# Mutating an antibody Fv against a PTS EIIA domain

The starting design is an antibody Fv that sits on a PTS EIIA type-2 domain-containing protein from Bacillota. Its CDR-H3 lies across a largely hydrophobic surface formed by a target loop and helix, with CDR-L3 alongside. Charged side chains from CDR-H1, CDR-H2 and CDR-L1 make polar contacts nearby.

Target sequence: MNLRELLNESCISLDLLLDSKEAVFRTLSQDLNRAGIVEDPDRFRKAVEYRETLSETGLEEGIAIPHGIDATVSKAAIAYVRLAVPIEWESLDGKPVRHVFLLAIPENGDKVHIRMLSELAMHLIRKETRDALNCIKTKEELYGIL

Starting design: VH: QVQLQESGPGLVKPSETLSLTCTVSGGSISGRRVYWGWIRQPPGKGLEWIGSIRYTGRTNYNPSLKSRVTISVDTSKNQFSLKMNSMTAADTAVYYCARDSEYQSSFRYLLEGPQFKYWGQGTLVTVSS VL: QSALTQPPSVSGAPGQRVAISCTGSSANGLEVIFVHWYQQLPRTAPKLLIYGNDKRPSGVPDRFSGSQSGTSASLVITGLQPEDEADYFCQSFDILFGITVFGTGTKVTVL

Backbone model:
Amino acid sequence: MNLRELLNESCISLDLLLDSKEAVFRTLSQDLNRAGIVEDPDRFRKAVEYRETLSETGLEEGIAIPHGIDATVSKAAIAYVRLAVPIEWESLDGKPVRHVFLLAIPENGDKVHIRMLSELAMHLIRKETRDALNCIKTKEELYGIL
Amino acid sequence: QVQLQESGPGLVKPSETLSLTCTVSGGSISGRRVYWGWIRQPPGKGLEWIGSIRYTGRTNYNPSLKSRVTISVDTSKNQFSLKMNSMTAADTAVYYCARDSEYQSSFRYLLEGPQFKYWGQGTLVTVSS
Amino acid sequence: QSALTQPPSVSGAPGQRVAISCTGSSANGLEVIFVHWYQQLPRTAPKLLIYGNDKRPSGVPDRFSGSQSGTSASLVITGLQPEDEADYFCQSFDILFGITVFGTGTKVTVL
Repeated sequence: MNLRELLNESCISLDLLLDSKEAVFRTLSQDLNRAGIVEDPDRFRKAVEYRETLSETGLEEGIAIPHGIDATVSKAAIAYVRLAVPIEWESLDGKPVRHVFLLAIPENGDKVHIRMLSELAMHLIRKETRDALNCIKTKEELYGIL
Repeated sequence: QVQLQESGPGLVKPSETLSLTCTVSGGSISGRRVYWGWIRQPPGKGLEWIGSIRYTGRTNYNPSLKSRVTISVDTSKNQFSLKMNSMTAADTAVYYCARDSEYQSSFRYLLEGPQFKYWGQGTLVTVSS
Repeated sequence: QSALTQPPSVSGAPGQRVAISCTGSSANGLEVIFVHWYQQLPRTAPKLLIYGNDKRPSGVPDRFSGSQSGTSASLVITGLQPEDEADYFCQSFDILFGITVFGTGTKVTVL
């Protein structure tokens, strides 16, 4: 799977000031809606909130990878924000989150999209990848990191 | 050295509720990036994961058992527990509590899931009238 | 229900090599990305034998090795010893739903 193909430039935001998980989920779901990926952004946001109850998505060193599976998602996609000020996310290492990768996953009987989450996590486990995210200045640079 | 000990009744009547407790010693149940699990094994058969819990109370259950299983944690007593409703003869098994290894990376914790390094001795639960 | 399929039994003479497969079902969406292996001697709790596909905990001999490719994982025992006669279980994890799945189990017999 090529993670770059899951990105949409209109769903990438750098140094955005948001003050809560709820604001992040709302903003990124709206980005996905404007890109034509998610038909009902409020329904998708609720699917993301449900998945938050199943697993920890705030991992470490400022990274979170929330995700939602729902029928309102037309194709697999990643929405990204780097936050201007890190926010509380109940991360596994106790640190606030600055980088959010929101995964939108179509609802169907085929679970092949599980690799999307795994491949993203295996990419982000590398320190050089995380360090690069802190230093990018353009949306185009994100494509080169993934 | 972390040690786990199951406690509870060895005999349960059909339709009643099984209640087991796992007492943890030699380590704290309050660790981040640690899964605490219940696994059972019917006599002569394989292992069946029942569910896992984290110290925060977040749980995941085997979908085939979810409707009748509750796992809970009591951090003040350093214990976690299993309740299973509506027991039948098919639920006769050895019940184990278990703990995964400590992960040094949250990404490994997410990717690999529980690697159950520490197990209790197991307790046989027989369902019989 | 997700399942990990293992052969019911394998056998070998002392000193020989045996391999145990662990295969997930793509129809159930179970990914075989990271697999753990357990050894269970009669009437004992399982013992973690291999974790993260190919890593051995302290105290596990290097004649035990693991690998993963595609939708399948493998445990290999070289230099088979009489004490290796046991049941072996693989385990995988559905990271999307937080579900743990054990394999069907393989009895290793030393001839």

Every structure and outcome here is computed, and none has been checked by experiment. Numbering runs sequentially along each chain and follows no antibody scheme. Binder residues are marked VH or VL, and unmarked residues belong to the target. Each variant is made from the best design so far, the baseline, and compared with it.

1. What does VL N28L do in CDR-L1, where the asparagine only grazes the target's Lys111? The modelled interface is essentially unchanged, and the baseline stays. The leucine finds no lasting partner, and VL Glu31 stops packing against Arg115. A hydrophobic side chain here seems to have nothing to settle on.

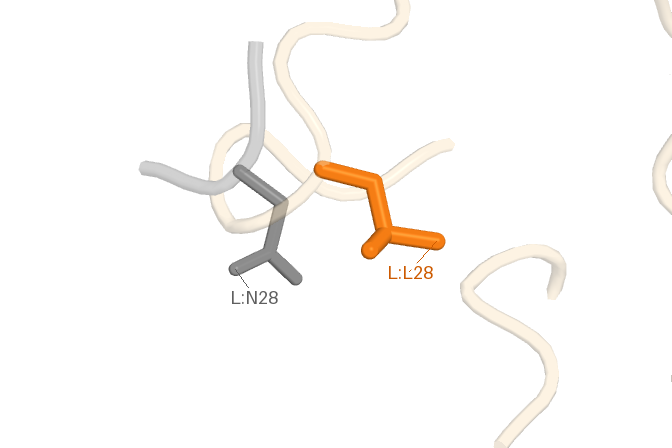
VL N28L, with the old side chain gray and the new one orange; target residues, blue in close-ups, are too distant to appear here. Each close-up shows one of several predicted models, with close polar atoms joined by dashes; the discussion ignores those that don't recur across predictions.

2. VH Phe107 in CDR-H3 nestles among the target's Leu59, Glu60, Ile63, Ala121, Leu124, Ile125 and Arg130; how does the larger ring of VH F107W fare? The mutation is predicted to destabilize the complex and is dropped. Tryptophan keeps the hydrophobic partners but loses Glu60 and Arg130, while VH Arg54, VH Arg58 and VH Arg108 also give up contacts. The indole probably fits less neatly, shifting the surrounding loops.

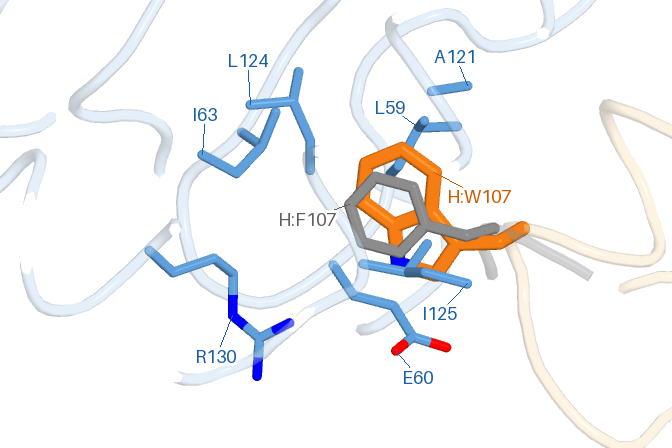
VH F107W among target residues including Leu59, Ile63, Leu124 and Ile125.

3. What follows from VH L110F, at a CDR-H3 leucine that touches only the target's Leu59? The modelled interface improves, and this variant becomes the baseline. Phenylalanine keeps Leu59 and reaches Ile65, His67, Leu117 and Ala121, apparently filling space that leucine leaves empty. In CDR-L3, the backbones of VL Ile95 and VL Leu96 gain hydrogen bonds to Arg51 and His67, respectively, although some CDR-H1 and CDR-H2 contacts lapse.

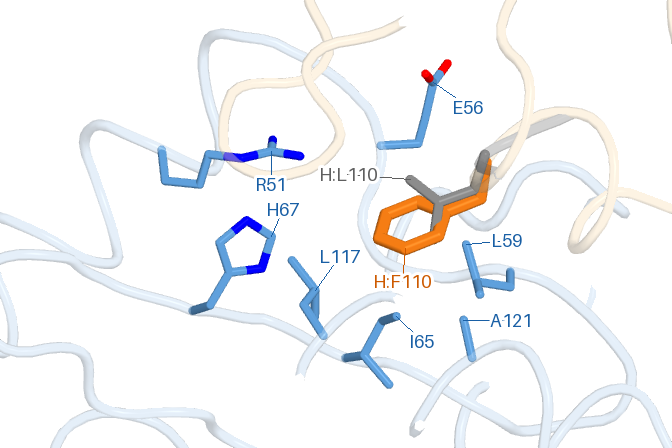
VH L110F with target residues including Leu59, Ile65, His67, Leu117 and Ala121.

4. VH Ser106 in CDR-H3 rests against the target's Leu59, Glu60 and Leu92, hydrogen bonding to Glu60 and the Leu59 backbone; what happens when VH S106A removes its hydroxyl? The change is predicted to stabilize the complex and is carried forward. Alanine retains the packing and its own backbone hydrogen bond to Glu60. The hydroxyl's bonds disappear, as does the salt bridge from VH Arg33 to Glu60, so the contacts do not explain the gain. Possibly, burying the hydroxyl costs more than its bonds repay.

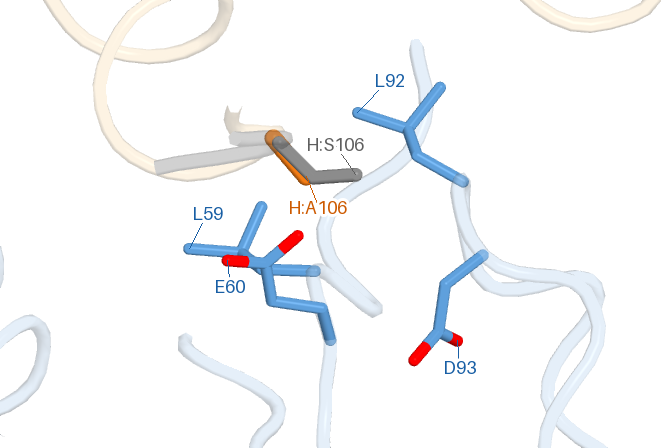
VH S106A beside target Leu59, Glu60, Leu92 and Asp93.

5. How does VL S26E fare, placing an acid where a CDR-L1 serine just brushes the target's Lys111? Predicted stability stays about level, so the serine remains. The glutamate forms a salt bridge with Lys111, while VL Glu31 loses its packing against Arg115. Ion pairs at an interface's edge compete with water, which may be why this one adds little.

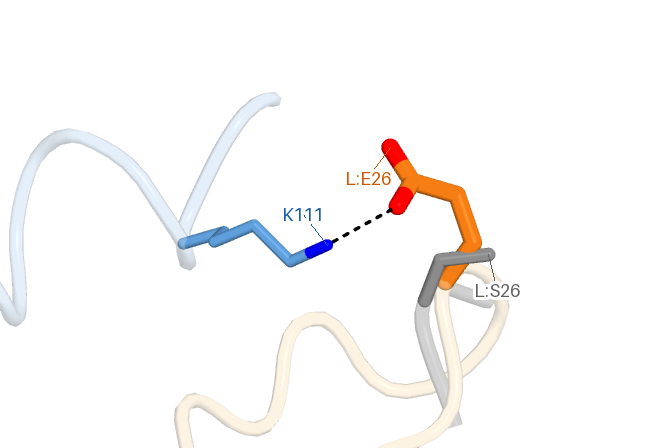
VL S26E beside target Lys111.

6. VH Leu111 in CDR-H3 lies against Ser118, Ala121 and Met122 on a target helix; what does an aromatic ring do here, in VH L111F? The modelled interface deteriorates sharply, and the mutation is discarded. Phenylalanine leaves Met122 and reaches Ile65 and Leu117, and polar contacts rearrange elsewhere. Both new partners already touch VH Phe110, so the neighboring rings may be competing for the same space.

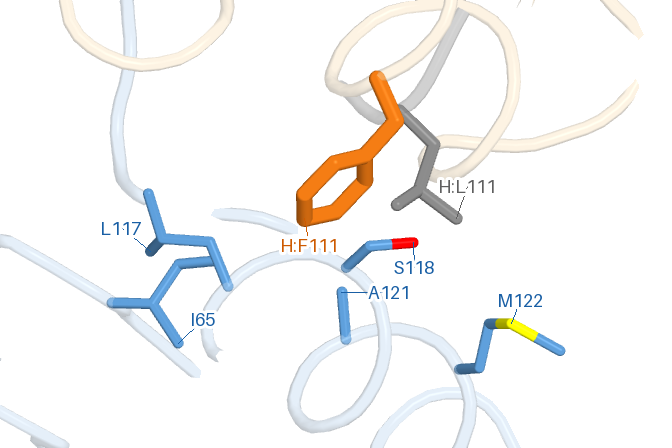
VH L111F with target Ile65, Leu117, Ser118, Ala121 and Met122.

7. What is the effect of VH N60V in CDR-H2, where the asparagine leans on the target's Leu54? The prediction hardly moves, and the baseline stands. Valine makes no consistent contact. VH Arg58 picks up a hydrogen bond to the Leu54 backbone, while VL Ile95 loses its bond to Arg51, so gains and losses may roughly cancel.

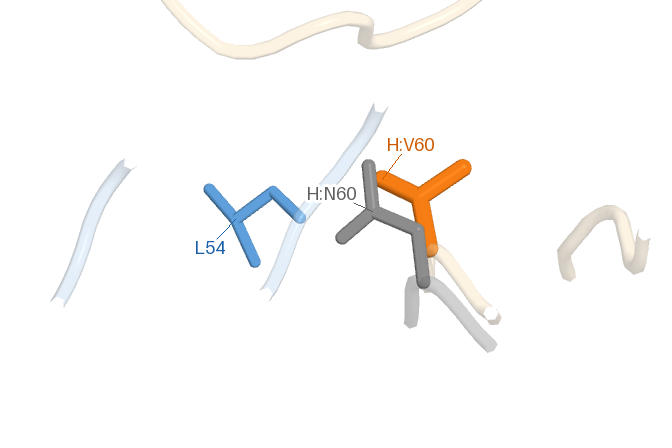
VH N60V near target Leu54.

8. VH Arg54 in CDR-H2 packs against the target's Glu56 and forms a salt bridge with it; what comes of VH R54K, which keeps the charge? The modelled interface holds steady, and arginine is retained. Lysine leaves Glu56 for a hydrogen bond to the Leu92 backbone. VH Asn60 now bonds to Glu56, suggesting that this polar network can compensate by trading partners.

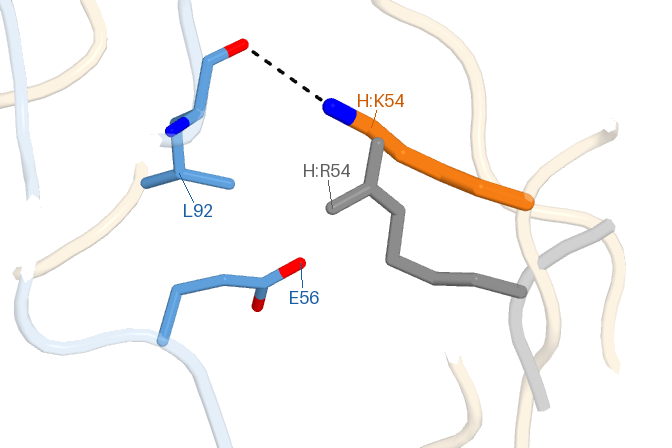
VH R54K with target Glu56 and Leu92.

9. What happens with VH S105Y, at a CDR-H3 serine that hydrogen bonds to the target's Glu60? Tyrosine is predicted to destabilize the complex and is not kept. It exchanges the hydrogen bond for packing against Glu60 and Ile125. Elsewhere, VH Tyr35 and VH Arg54 meet Leu92, and VL Glu31 loses its packing against Arg115. The contacts give no clear cause, though the bulky ring may nudge the binder out of position.

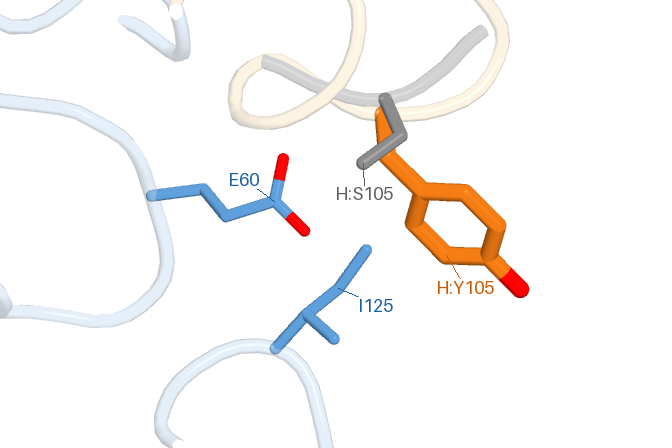
VH S105Y beside target Glu60 and Ile125.

10. VH Tyr103 in CDR-H3 rests on the target's Leu92 and hydrogen bonds to its backbone; how does the complex respond to VH Y103R? Its predicted stability is much the same, leaving the baseline in place. Arginine has no settled partner, but VH Arg33 takes over both interactions with Leu92. That handover, amid other shifts in CDR-H1 and CDR-H2, probably cushions the loss.

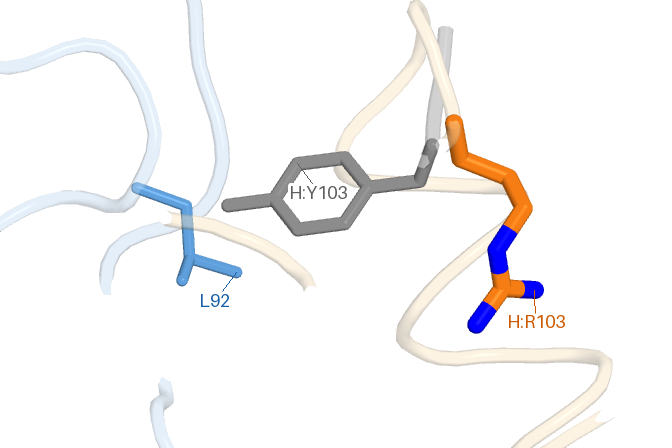
VH Y103R near target Leu92.

11. What if VH S105N puts a small amide in place of the serine that bonds to the target's Glu60? The modelled interface neither improves nor deteriorates appreciably, and serine stays. Asparagine gives up the hydrogen bond and touches Ile125. The bond therefore looks dispensable, which points to size as the likelier trouble with tyrosine at this position.

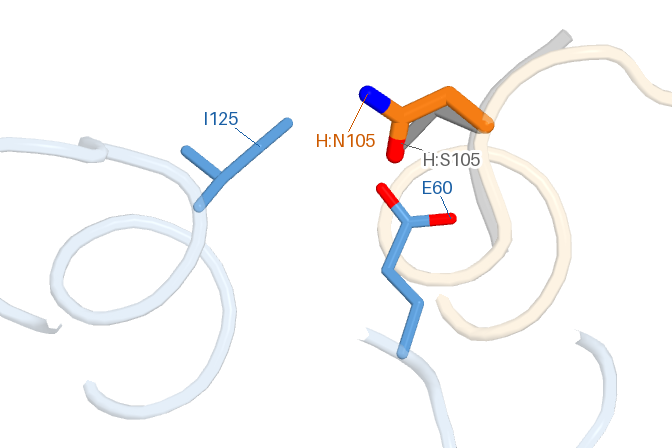
VH S105N beside target Glu60 and Ile125.

12. VL Glu31 in CDR-L1 contacts the target's Lys111, Ile114 and Arg115, forming a salt bridge with the arginine; what does neutralizing it with VL E31Q do? Little changes in predicted stability, and the mutation is set aside. Glutamine loses Arg115, stays against Lys111 and Ile114, and hydrogen bonds to the Lys111 backbone. The new bond may offset the lost ion pair.

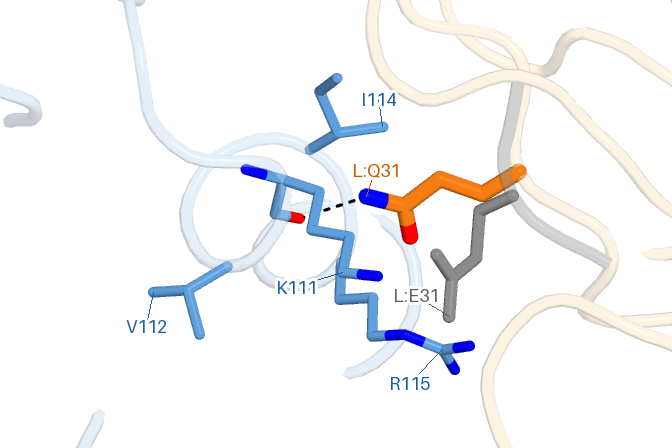
VL E31Q with target Lys111, Val112, Ile114 and Arg115.

13. How does VH F107E fare, putting an acid where the ring meets the target's Leu59, Glu60, Ile63, Leu124, Ile125 and Arg130? It is predicted to destabilize the complex severely, so phenylalanine remains. Glutamate holds on to Ile125 alone and makes no salt bridge with Arg130. The likely costs are lost packing and a negative charge among hydrophobic residues, close to Glu60. Together with the tryptophan variant, this suggests that both shape and nonpolar character matter here.

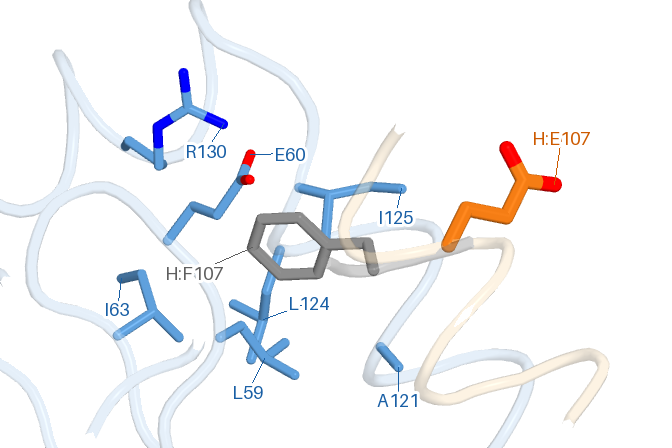
VH F107E among target residues including Leu59, Glu60, Ile125 and Arg130.

14. VH Tyr35 in CDR-H1 hydrogen bonds to the target's Glu56; what results when VH Y35K brings in a positive charge? The modelled interface improves, and the mutation joins the baseline. Lysine forms a salt bridge with Glu56, VH Arg33 regains its bridge to Glu60, and VH Arg54 bonds to the backbones of Ser91 and Leu92. Losses include the bridge from VH Arg58 to Glu56 and the bond from VH Ser105 to Glu60. A cation at this position probably complements the acidic loop better than a neutral hydroxyl does.

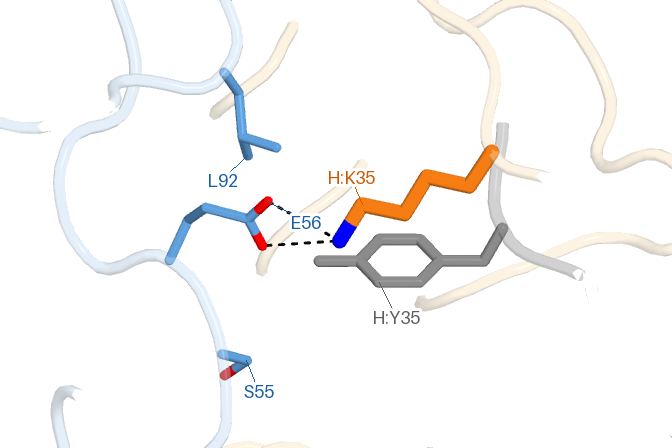
VH Y35K with target Ser55, Glu56 and Leu92.

15. What does VH R108I do in CDR-H3, where the arginine only skims the target's Met122 and Ile125? The modelled interface comes out about even, and the baseline is unchanged. Isoleucine packs against both residues, and VL Leu96 gains contact with Leu117. The added packing brings no clear benefit, perhaps because it lies at the rim of the hydrophobic patch.

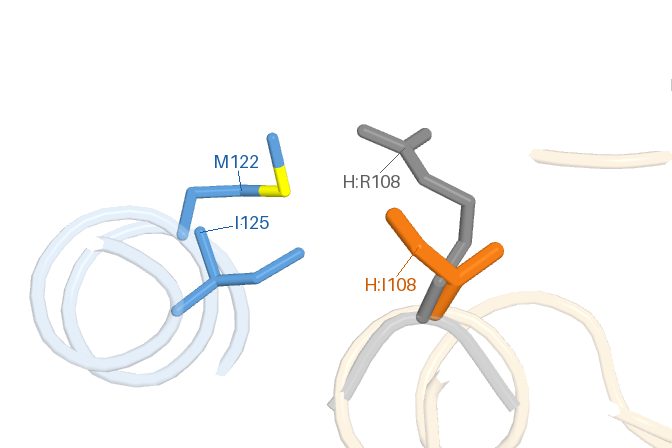
VH R108I beside target Met122 and Ile125.

The best design carries VH L110F, VH S106A and VH Y35K. Its modelled interface improves greatly on that of the starting design and is predicted with confidence.

Final design: VH: QVQLQESGPGLVKPSETLSLTCTVSGGSISGRRVKWGWIRQPPGKGLEWIGSIRYTGRTNYNPSLKSRVTISVDTSKNQFSLKMNSMTAADTAVYYCARDSEYQSAFRYFLEGPQFKYWGQGTLVTVSS VL: QSALTQPPSVSGAPGQRVAISCTGSSANGLEVIFVHWYQQLPRTAPKLLIYGNDKRPSGVPDRFSGSQSGTSASLVITGLQPEDEADYFCQSFDILFGITVFGTGTKVTVL

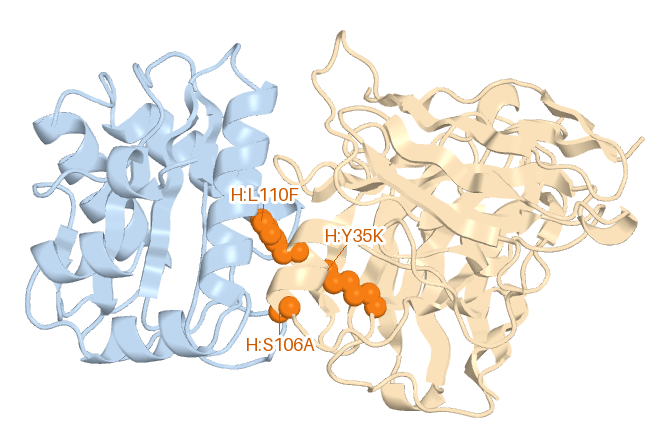
The whole final complex, with the target pale blue, the binder pale orange and the side chains changed by VH Y35K, VH S106A and VH L110F as orange spheres.

Against this target, the predictions favor a closely fitted hydrophobic CDR-H3. That means phenylalanine at VH 107 against Leu59, Ile63, Leu124 and Ile125, phenylalanine at VH 110 reaching Ile65, His67 and Leu117, and leucine at VH 111 along Ser118, Ala121 and Met122. At VH 106, alanine is preferred to serine. Beside this core, they favor lysine at VH 35 paired with Glu56, in a polar network that includes VH Arg33 and VH Arg54. CDR-L3 adds nonpolar packing and backbone bonds to Arg51 and His67, though no variant tests its side chains.

The predictions disfavor an acid or a larger ring at VH 107, and bulky aromatics at VH 105 or VH 111. They are largely indifferent to the changes tried in CDR-L1 and CDR-H2 and at VH 103 and VH 108, even when a new contact appears. What they reward is the right side-chain size at each core position and a well-placed positive charge facing the target's acidic loop.